User: The target is a DNA-binding HxlR family transcriptional regulator from Actinomycetota.

Target sequence: MTHATGPGSYTGYCPQVQFAAELIGRRWTAAIIGVLTDLGHARFKDIRCRVPGLSDRLLADRLEELEGIGVVAQCPDAIGYSITEKGRELGPILCQLAAWSDRWSTELGDRPGRRAS

Starting nanobody sequence: QVQLQESGGGLVQAGGSLRLSCKASGIISSNMPMTWYRQAPGKERELVALITGDGSIYTVDSVKGRFTISRDNVQNTVYLEMNNLKPEDTAVYYCNARYLSQPESYWGQGTQVTVSS

Computed backbone of the complex, before any changes:
């Protein structure tokens, strides 16, 4: 099955869900949005510190991408980043994904048994 | 490191109102996120409403227009205003603080809401 070629061409899936899932599912994207949702505003270094394994180069690339689609904005004084009105709508969605994952984590087998300590 | 305590539950007639409170104590970062859940006897715990750290709100369809979530950052308290209560709203209501920038979440012990006809 080829990628859907335009409006009115059905392939048996929802293109809107697929686009959003691929955006949020890009490496580190959900984590960056999550930090900004929790804090409202954060400096580059504060975001990096909150996401272990995120390099400066990759964080810069992700922030540029998120700015380009209007999910985050650099502050007027250039001392940090904020979640935009568009991006704020993703916060509750991510919270619901976390809730779903928490509810099913034992059955999904992704939680280490030793996490309880 | 966060302790949550619900209050404001009770017995109310159908059509009545209650306001639940979830007070946070311990080490609290700014703009505490909060999700209200409820669990009726013999049923799964279900999400009712949430507020993110940046103030974004989501309310499930079954209570939309009747329940309103709000936050008082001075009191470190999140409220659930419940209006036009119905017998099917009878449940233990729990608050949960889930930050998107860390793996842990925190639960209160719950408050009983009983709606009689």
């Amino acid at each position: 099955m080829t990628h859907a070629t335009g409006p009115g061409s059905y392939t048996g899936y929802c293109p809107q869900v697929q686009f959003a899932a691929e955006l949020i599912g890009r490496r580190w994207t959900a984590a960056i949005i999550g930090v900004l949702t929790d804090l409202g505003h954060a400096r580059f270094k504060d975001i990096r510190c909150r996401v272990p394994g995120l390099s400066d180069r990759l964080l810069a690339d992700r922030l540029e991408e998120l700015e380009g689609i209007g999910v985050v904005a650099q502050c007027p004084d250039a001392i940090g980043y904020s979640i935009t009105e568009k991006g704020r709508e993703l916060g509750p969605i991510l919270c619901q994904l976390a809730a779903w994952s928490d509810r099913w984590s034992t059955e999904l087998g992704d939680r280490p048994g030793r996490r309880a300590s | 490191q966060v302790q949550l305590q619900e209050s404001g539950g009770g017995l109310v007639q159908a059509g009545g109102s209650l306001r639940l409170s979830c007070k946070a104590s311990g080490i609290i970062s700014s703009n505490m996120p909060m999700t209200w859940y409820r669990q009726a006897p013999g049923k799964e715990r279900e999400l009712v409403a949430l507020i993110t750290g940046d103030g974004s709100i989501y309310t499930v369809d079954s209570v939309k227009g009747r329940f309103t979530i709000s936050r008082d950052n001075v009191q470190n308290t999140v409220y659930l205003e419940m209006n036009n209560l119905k017998p099917e709203d009878t449940a233990v209501y729990y608050c949960n603080a889930r930050y998107l920038s860390q793996p842990e979440s925190y639960w209160g012990q719950g408050t009983q809401v009983t709606v009689s006809s």

Expert: All structures and outcomes here are computed, not measured, with each predicted complex scored at its interface.

User: What do the nanobody mutations D54E, I57P and R98Q do? Asp54 contacts target Thr37 and Arg88, Ile57 grazes target Pro92, and Arg98 forms a salt bridge with target Asp102.

Expert: The design is far inferior by the score, so the start remains the baseline. No reliable pose emerges. Glutamine cannot keep the salt bridge, and proline may distort the binder's backbone.

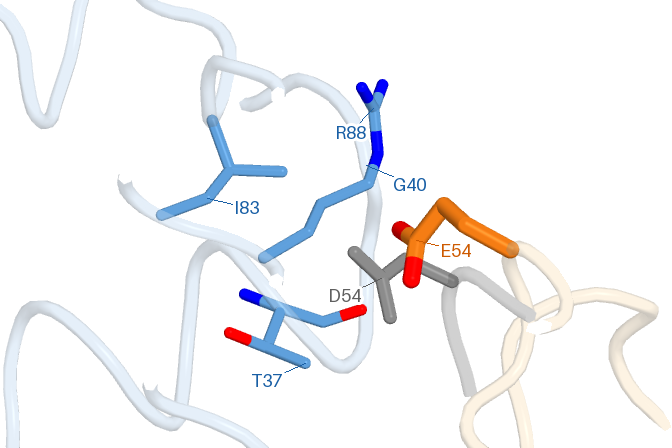
D54E near target Thr37 and Arg88, with the old side chain gray, the new one orange and target residues blue. These views use one predicted model apiece and draw its polar contacts as dashes; only those that persist from model to model count as bonds in the text.

User: What about T52S, S56K and L100M? Thr52 and Ser56 touch target Pro92, while Leu100 nestles among target Gly34, Thr37, Leu94 and Cys95.

Expert: By the score, this is far inferior, and its placement is uncertain. Binder Lys56 may repel target Arg88, and flexible methionine may fit less snugly than leucine.

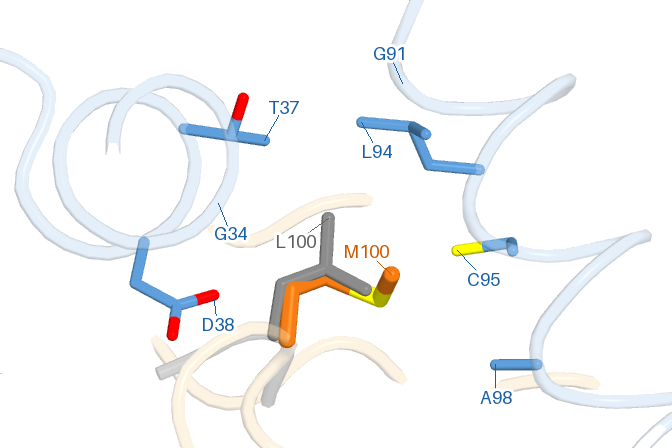
L100M among target Gly34, Thr37, Leu94 and Cys95.

User: And T52H, Y58Q and L100K? Thr52 and Leu100 both meet target Thr37, and Tyr58 rests against target Gln96.

Expert: These give a far inferior score and no dependable pose. Placing lysine's charge in leucine's largely nonpolar site is a plausible cost.

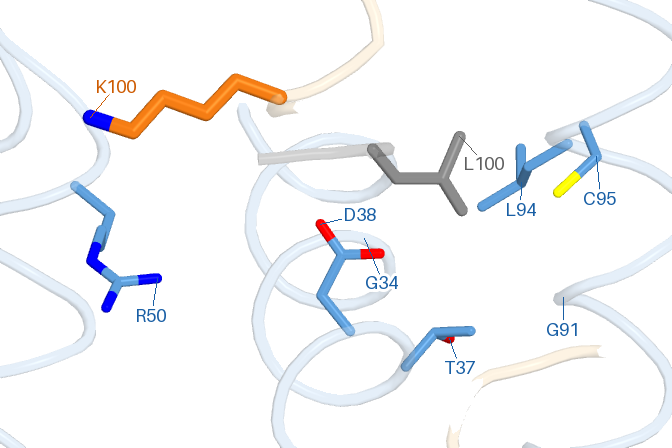
L100K overlaid on the baseline pose, near target Thr37, Leu94 and Cys95.

User: How do S30D, L50S and S101K fare? Ser30 grazes target Asp38, Leu50 touches target Pro92 and Cys95, and Ser101 hydrogen-bonds to that same Asp38.

Expert: They are far inferior to the baseline, with the complex unresolved. Serine probably gives up leucine's hydrophobic contact, and lysine may be too long for binder position 101.

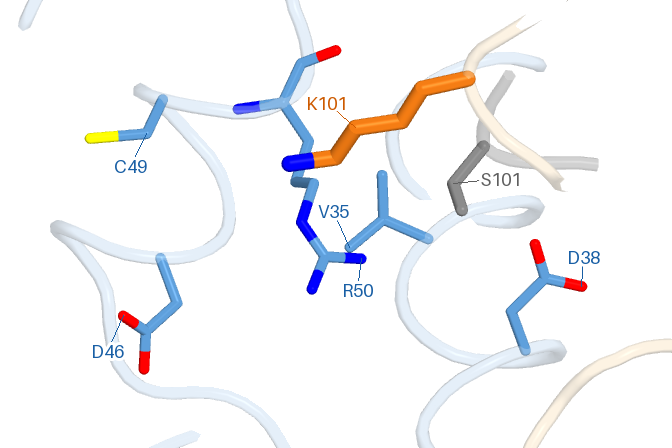
S101K overlaid on the baseline pose, near target Val35, Asp38 and Arg50.

User: What of Y99R, L100Y and P103E? Tyr99 lies against target Asp38, Leu100 against target Leu94 and Cys95, and Pro103 has no lasting contact.

Expert: The score is far inferior. No trustworthy pose explains it, though tyrosine may be too bulky for leucine's site.

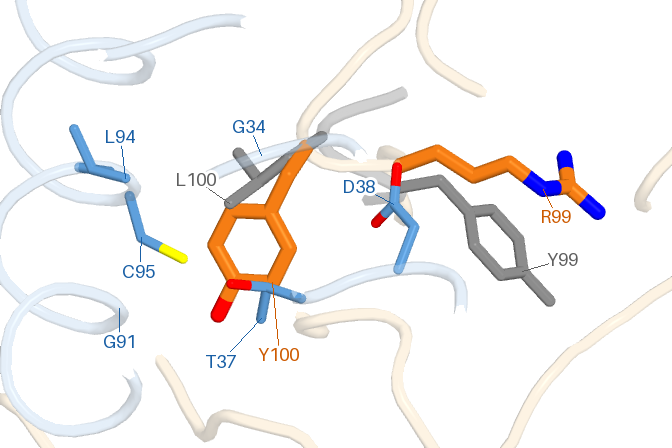
L100Y and Y99R near target Thr37, Asp38 and Cys95.

User: How about G53N, S56T and L100F? Gly53 skims target Thr37 and Asp38, Ser56 hydrogen-bonds to target Arg88's backbone, and Leu100 touches target Gly34 and Leu94.

Expert: This design is far inferior by the score and cannot be placed reliably. Phenylalanine is nonpolar too, so leucine's shape may matter, although the other mutations could be responsible.

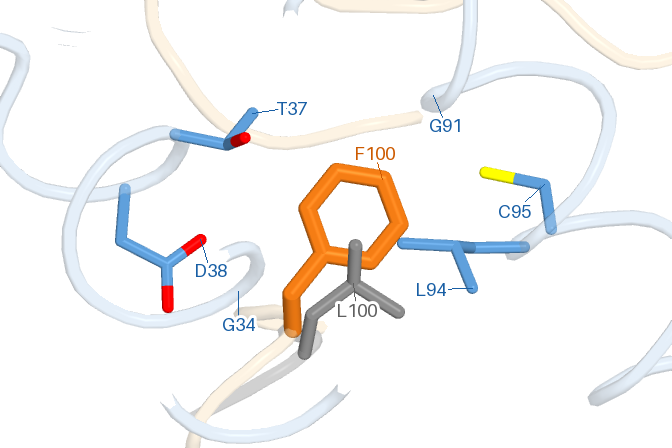
L100F among target Gly34, Thr37, Leu94 and Cys95.

User: And D54Y, Y58S and Y99V? The original residues touch target Thr37, Gln96 and Asp38, respectively.

Expert: The result is far inferior, without a convincing pose. Losing the rings at binder positions 58 and 99 plausibly removes useful contact surface.

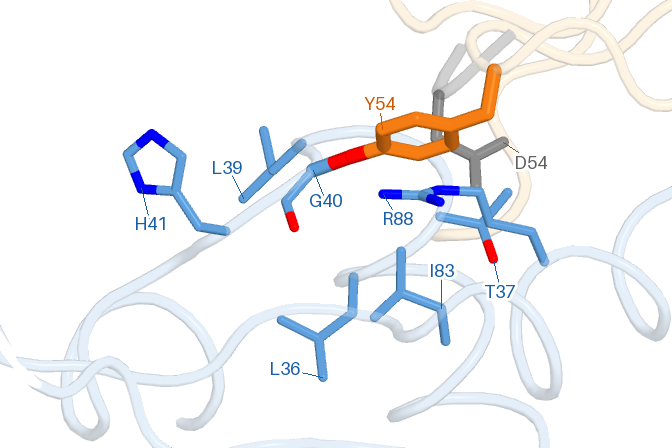
D54Y near target Thr37, Gly40 and Arg88.

User: What happens with L50G, D54L and I57L? Leu50 contacts target Pro92, which Ile57 only brushes, and Asp54 shares a backbone hydrogen bond with target Thr37.

Expert: By the score it is far inferior, and its contacts are uncertain. Glycine may leave a cavity at binder position 50.

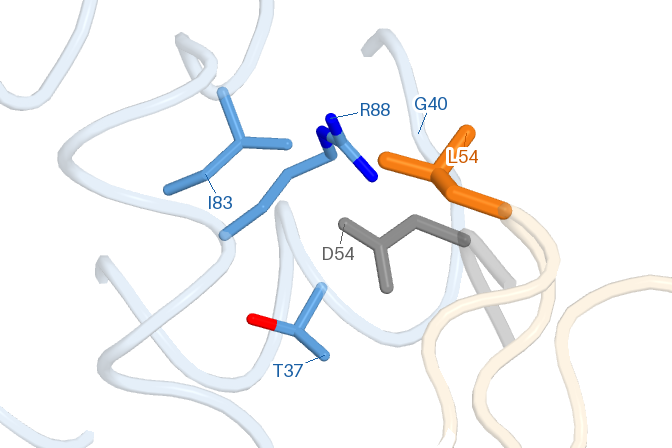
D54L overlaid on the baseline pose, near target Thr37, Gly40 and Arg88.

User: What about L50I, G53S and D54L? Leu50 touches target Pro92 and Cys95, Gly53 skims target Asp38, and Asp54 meets target Thr37 and Arg88.

Expert: This is superior by the score and becomes the baseline. Binder Ile50 contacts target Cys95 and Gln96, Ser53 meets target Asp38, and Leu54 spans target Thr37, Gly40 and Arg88. Fuller packing may explain the gain. The previous design also had D54L, so the accompanying mutations evidently matter.

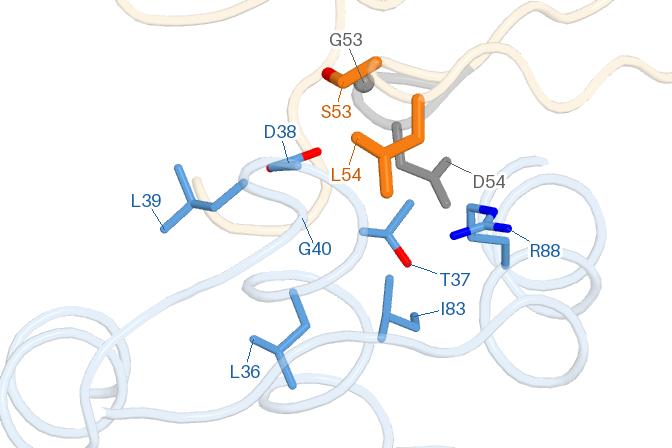
D54L and G53S beside target Thr37, Asp38, Gly40 and Arg88.

User: And S30K, S56D and Y99F? Ser30 brushes target Asp38, Tyr99 leans on it, and Ser56 hydrogen-bonds to target Arg88's backbone.

Expert: The score is superior, and all three join the baseline. Binder Lys30 reaches target Leu39, and Phe99 keeps the ring's contact. Target Arg88 gains a salt bridge with binder Asp56 and a hydrogen bond with Leu54's backbone. The charge pairing likely helps, though its share is not isolated.

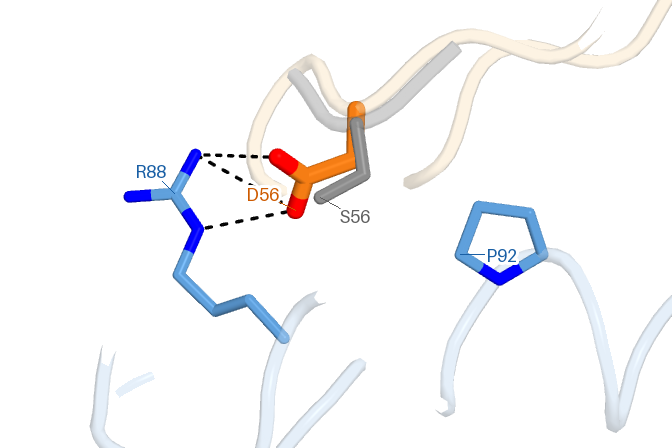
S56D beside target Arg88 and Pro92.

User: How do K30S, S53N and F99T fare? Lys30 touches target Leu39, while Ser53 and Phe99 touch target Asp38.

Expert: They are far inferior by the score. Binder Asn53 hydrogen-bonds to target Asp38's backbone, but Thr99 hardly reaches that residue and Ser30 has no stable contact. The lost packing probably outweighs the new bond.

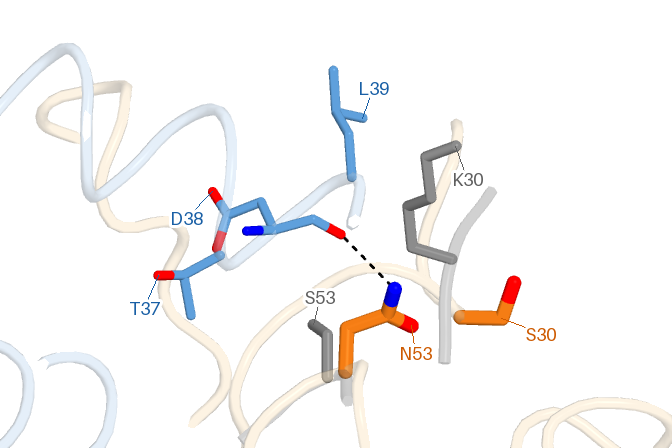
S53N and K30S near target Thr37, Asp38 and Leu39.

User: What of T52I, L54D and Q102E? Thr52 contacts target Thr37, Gly91 and Pro92, Leu54 covers target Gly40 and Arg88, and Gln102 has no regular partner.

Expert: The design is inferior to the baseline. Binder Ile52 and Pro33 gain contact with target Cys95, and Glu102 grazes target Arg50. However, Asp54 disengages and Ser53 leaves target Asp38, which likely costs more.

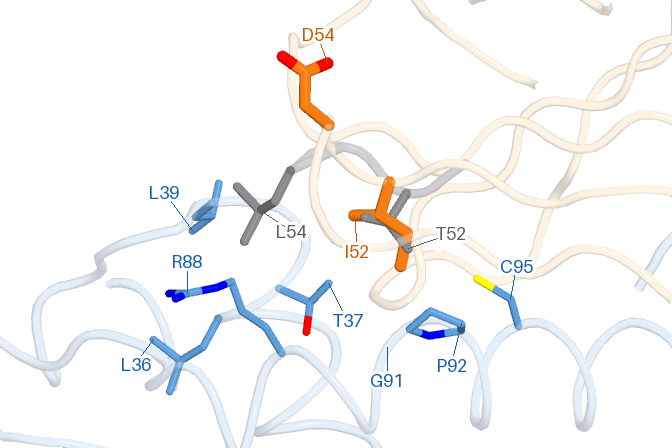
T52I and L54D near target Thr37, Arg88, Pro92 and Cys95.

User: And L54K, D56P and F99L? Leu54 touches target Thr37, Gly40 and Arg88, Asp56 pairs with that arginine, and Phe99 meets target Asp38.

Expert: These yield a far inferior score. Binder Leu99 retains its contact and Pro56 adds target Glu89, but the salt bridge disappears and Lys54 touches only target Arg88. Other contacts shift too. Removing an acid and adding a positive charge beside arginine probably hurts.

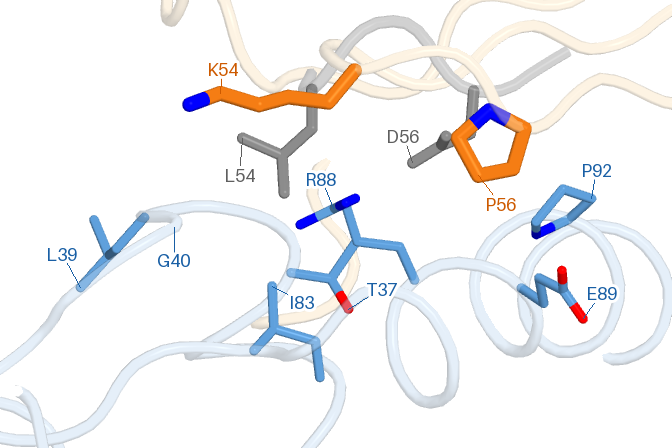
L54K and D56P near target Arg88, Glu89 and Pro92.

User: What about L54G, F99S and S105G? Leu54 lies across target Thr37 and Arg88, Phe99 against target Asp38, and Ser105 has no persistent contact.

Expert: It is far inferior by the score, with no credible pose. Stripping two large side chains likely removes too much packing.

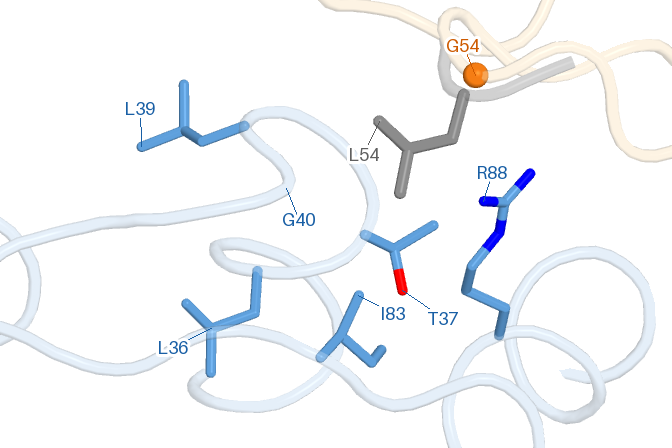
L54G overlaid on the baseline pose, near target Thr37, Gly40 and Arg88.

User: How about L54D, D56P and F99Y? Leu54 and Asp56 both engage target Arg88, and Phe99 touches target Asp38.

Expert: By the score, this is inferior. Binder Asp54 takes over the salt bridge, Pro56 rests on target Arg88 and Pro92, and Tyr99 keeps the ring's contact. Position 54 loses target Gly40 and binder Thr52 loses target Thr37, so reduced packing may be responsible.

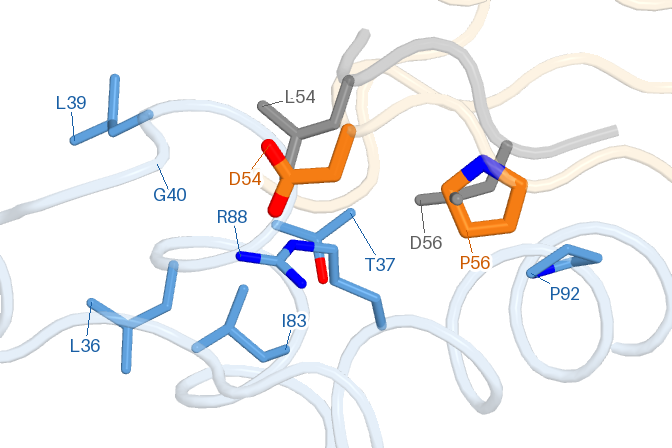
L54D and D56P near target Thr37, Arg88 and Pro92.

User: And L54G, D56P and F99D, starting from those same contacts with target Arg88 and Asp38?

Expert: That design is far inferior, and its pose is unsettled. Neither glycine nor proline can form the salt bridge, and binder Asp99 may repel target Asp38.

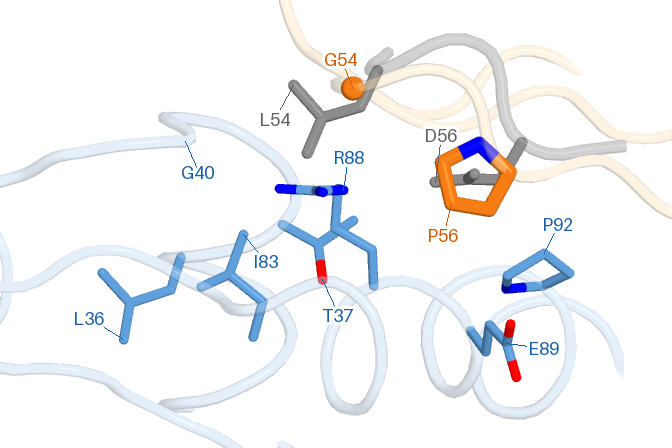
L54G and D56P near target Thr37, Arg88 and Glu89.

User: What does P33S do? Pro33 has no consistent target contact in the baseline.

Expert: It is superior by the score and is carried forward. Binder Ser33 only brushes target Cys95, but Ser53 gains hydrogen bonds to the backbones of target Thr37 and Asp38, and Arg98 reaches target Ala98. The benefit seems indirect: removing rigid proline may let neighboring loops settle.

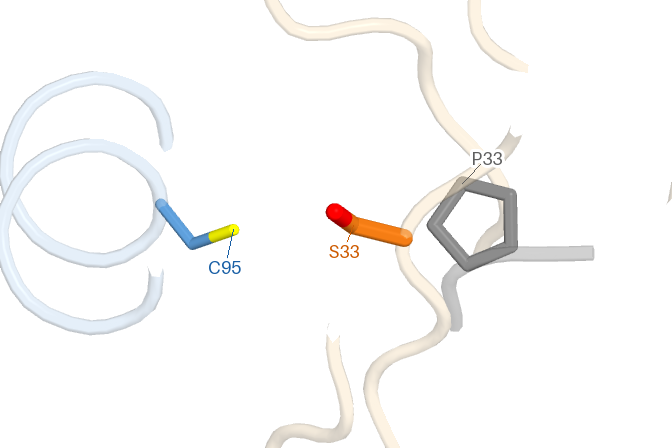
P33S beside target Cys95.

User: What about N31R, R98H and L100Q? Asn31 grazes target Asp38 and Leu39, Arg98 pairs with target Asp102, and Leu100 sits against target Leu94 and Cys95.

Expert: The score is far inferior. Binder Arg31 reaches target Leu39 but approaches the like charge of target Arg50, and His98 loses the salt bridge. Gln100 hydrogen-bonds to target Gly91's backbone but loses target Leu94. Any of these could contribute.

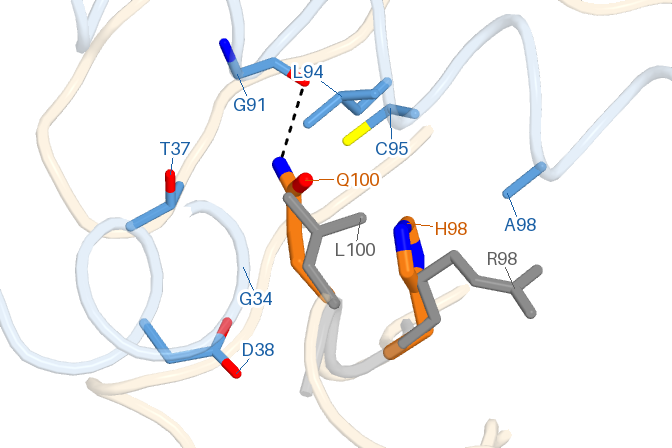
L100Q and R98H near target Gly91, Leu94, Cys95 and Ala98.

User: Which design is best overall?

Expert: The one carrying S30K, P33S, L50I, G53S, D54L, S56D and Y99F is far superior to the start by the score, with a confidently predicted interface.

Its sequence: QVQLQESGGGLVQAGGSLRLSCKASGIISKNMSMTWYRQAPGKERELVAIITSLGDIYTVDSVKGRFTISRDNVQNTVYLEMNNLKPEDTAVYYCNARFLSQPESYWGQGTQVTVSS

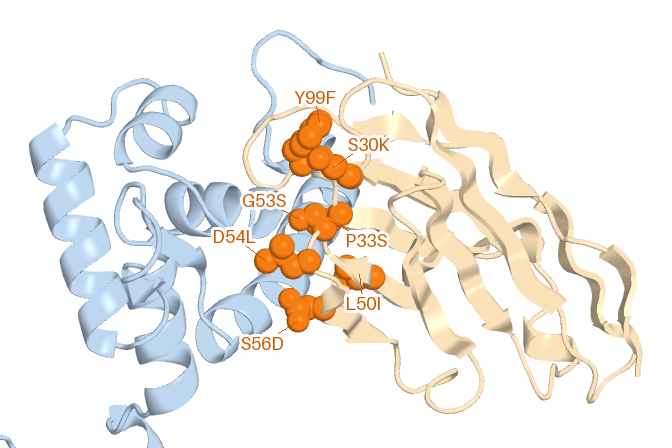
The whole final complex, with the target pale blue, the binder pale orange and the mutated side chains as orange spheres.

User: What does this target want from a binder?

Expert: The predictions favor an interface carried by two binding loops, CDR2 and CDR3. In CDR3, they favor leucine at 100 between the target helices bearing Thr37 and Cys95, an aromatic ring at 99 and serine at 101 against target Asp38, and arginine at 98 paired with target Asp102.

In CDR2, they favor branched hydrophobic residues at 50 and 54, threonine at 52 against target Pro92, hydrogen-bonding serine at 53, an acid at 56 facing target Arg88, and tyrosine at 58 on target Gln96. Elsewhere, binder Glu44 pairs with target Arg103, Lys30 touches target Leu39, and serine is preferred to proline at 33.

Only P33S appears alone, so the other preferences are inferred from combinations and modelled contacts. With that caution, the predictions argue against replacing binder Leu100 or Arg98, losing the ring at 99, shrinking 50 or 54 to glycine, or placing positive charge beside target Arg88.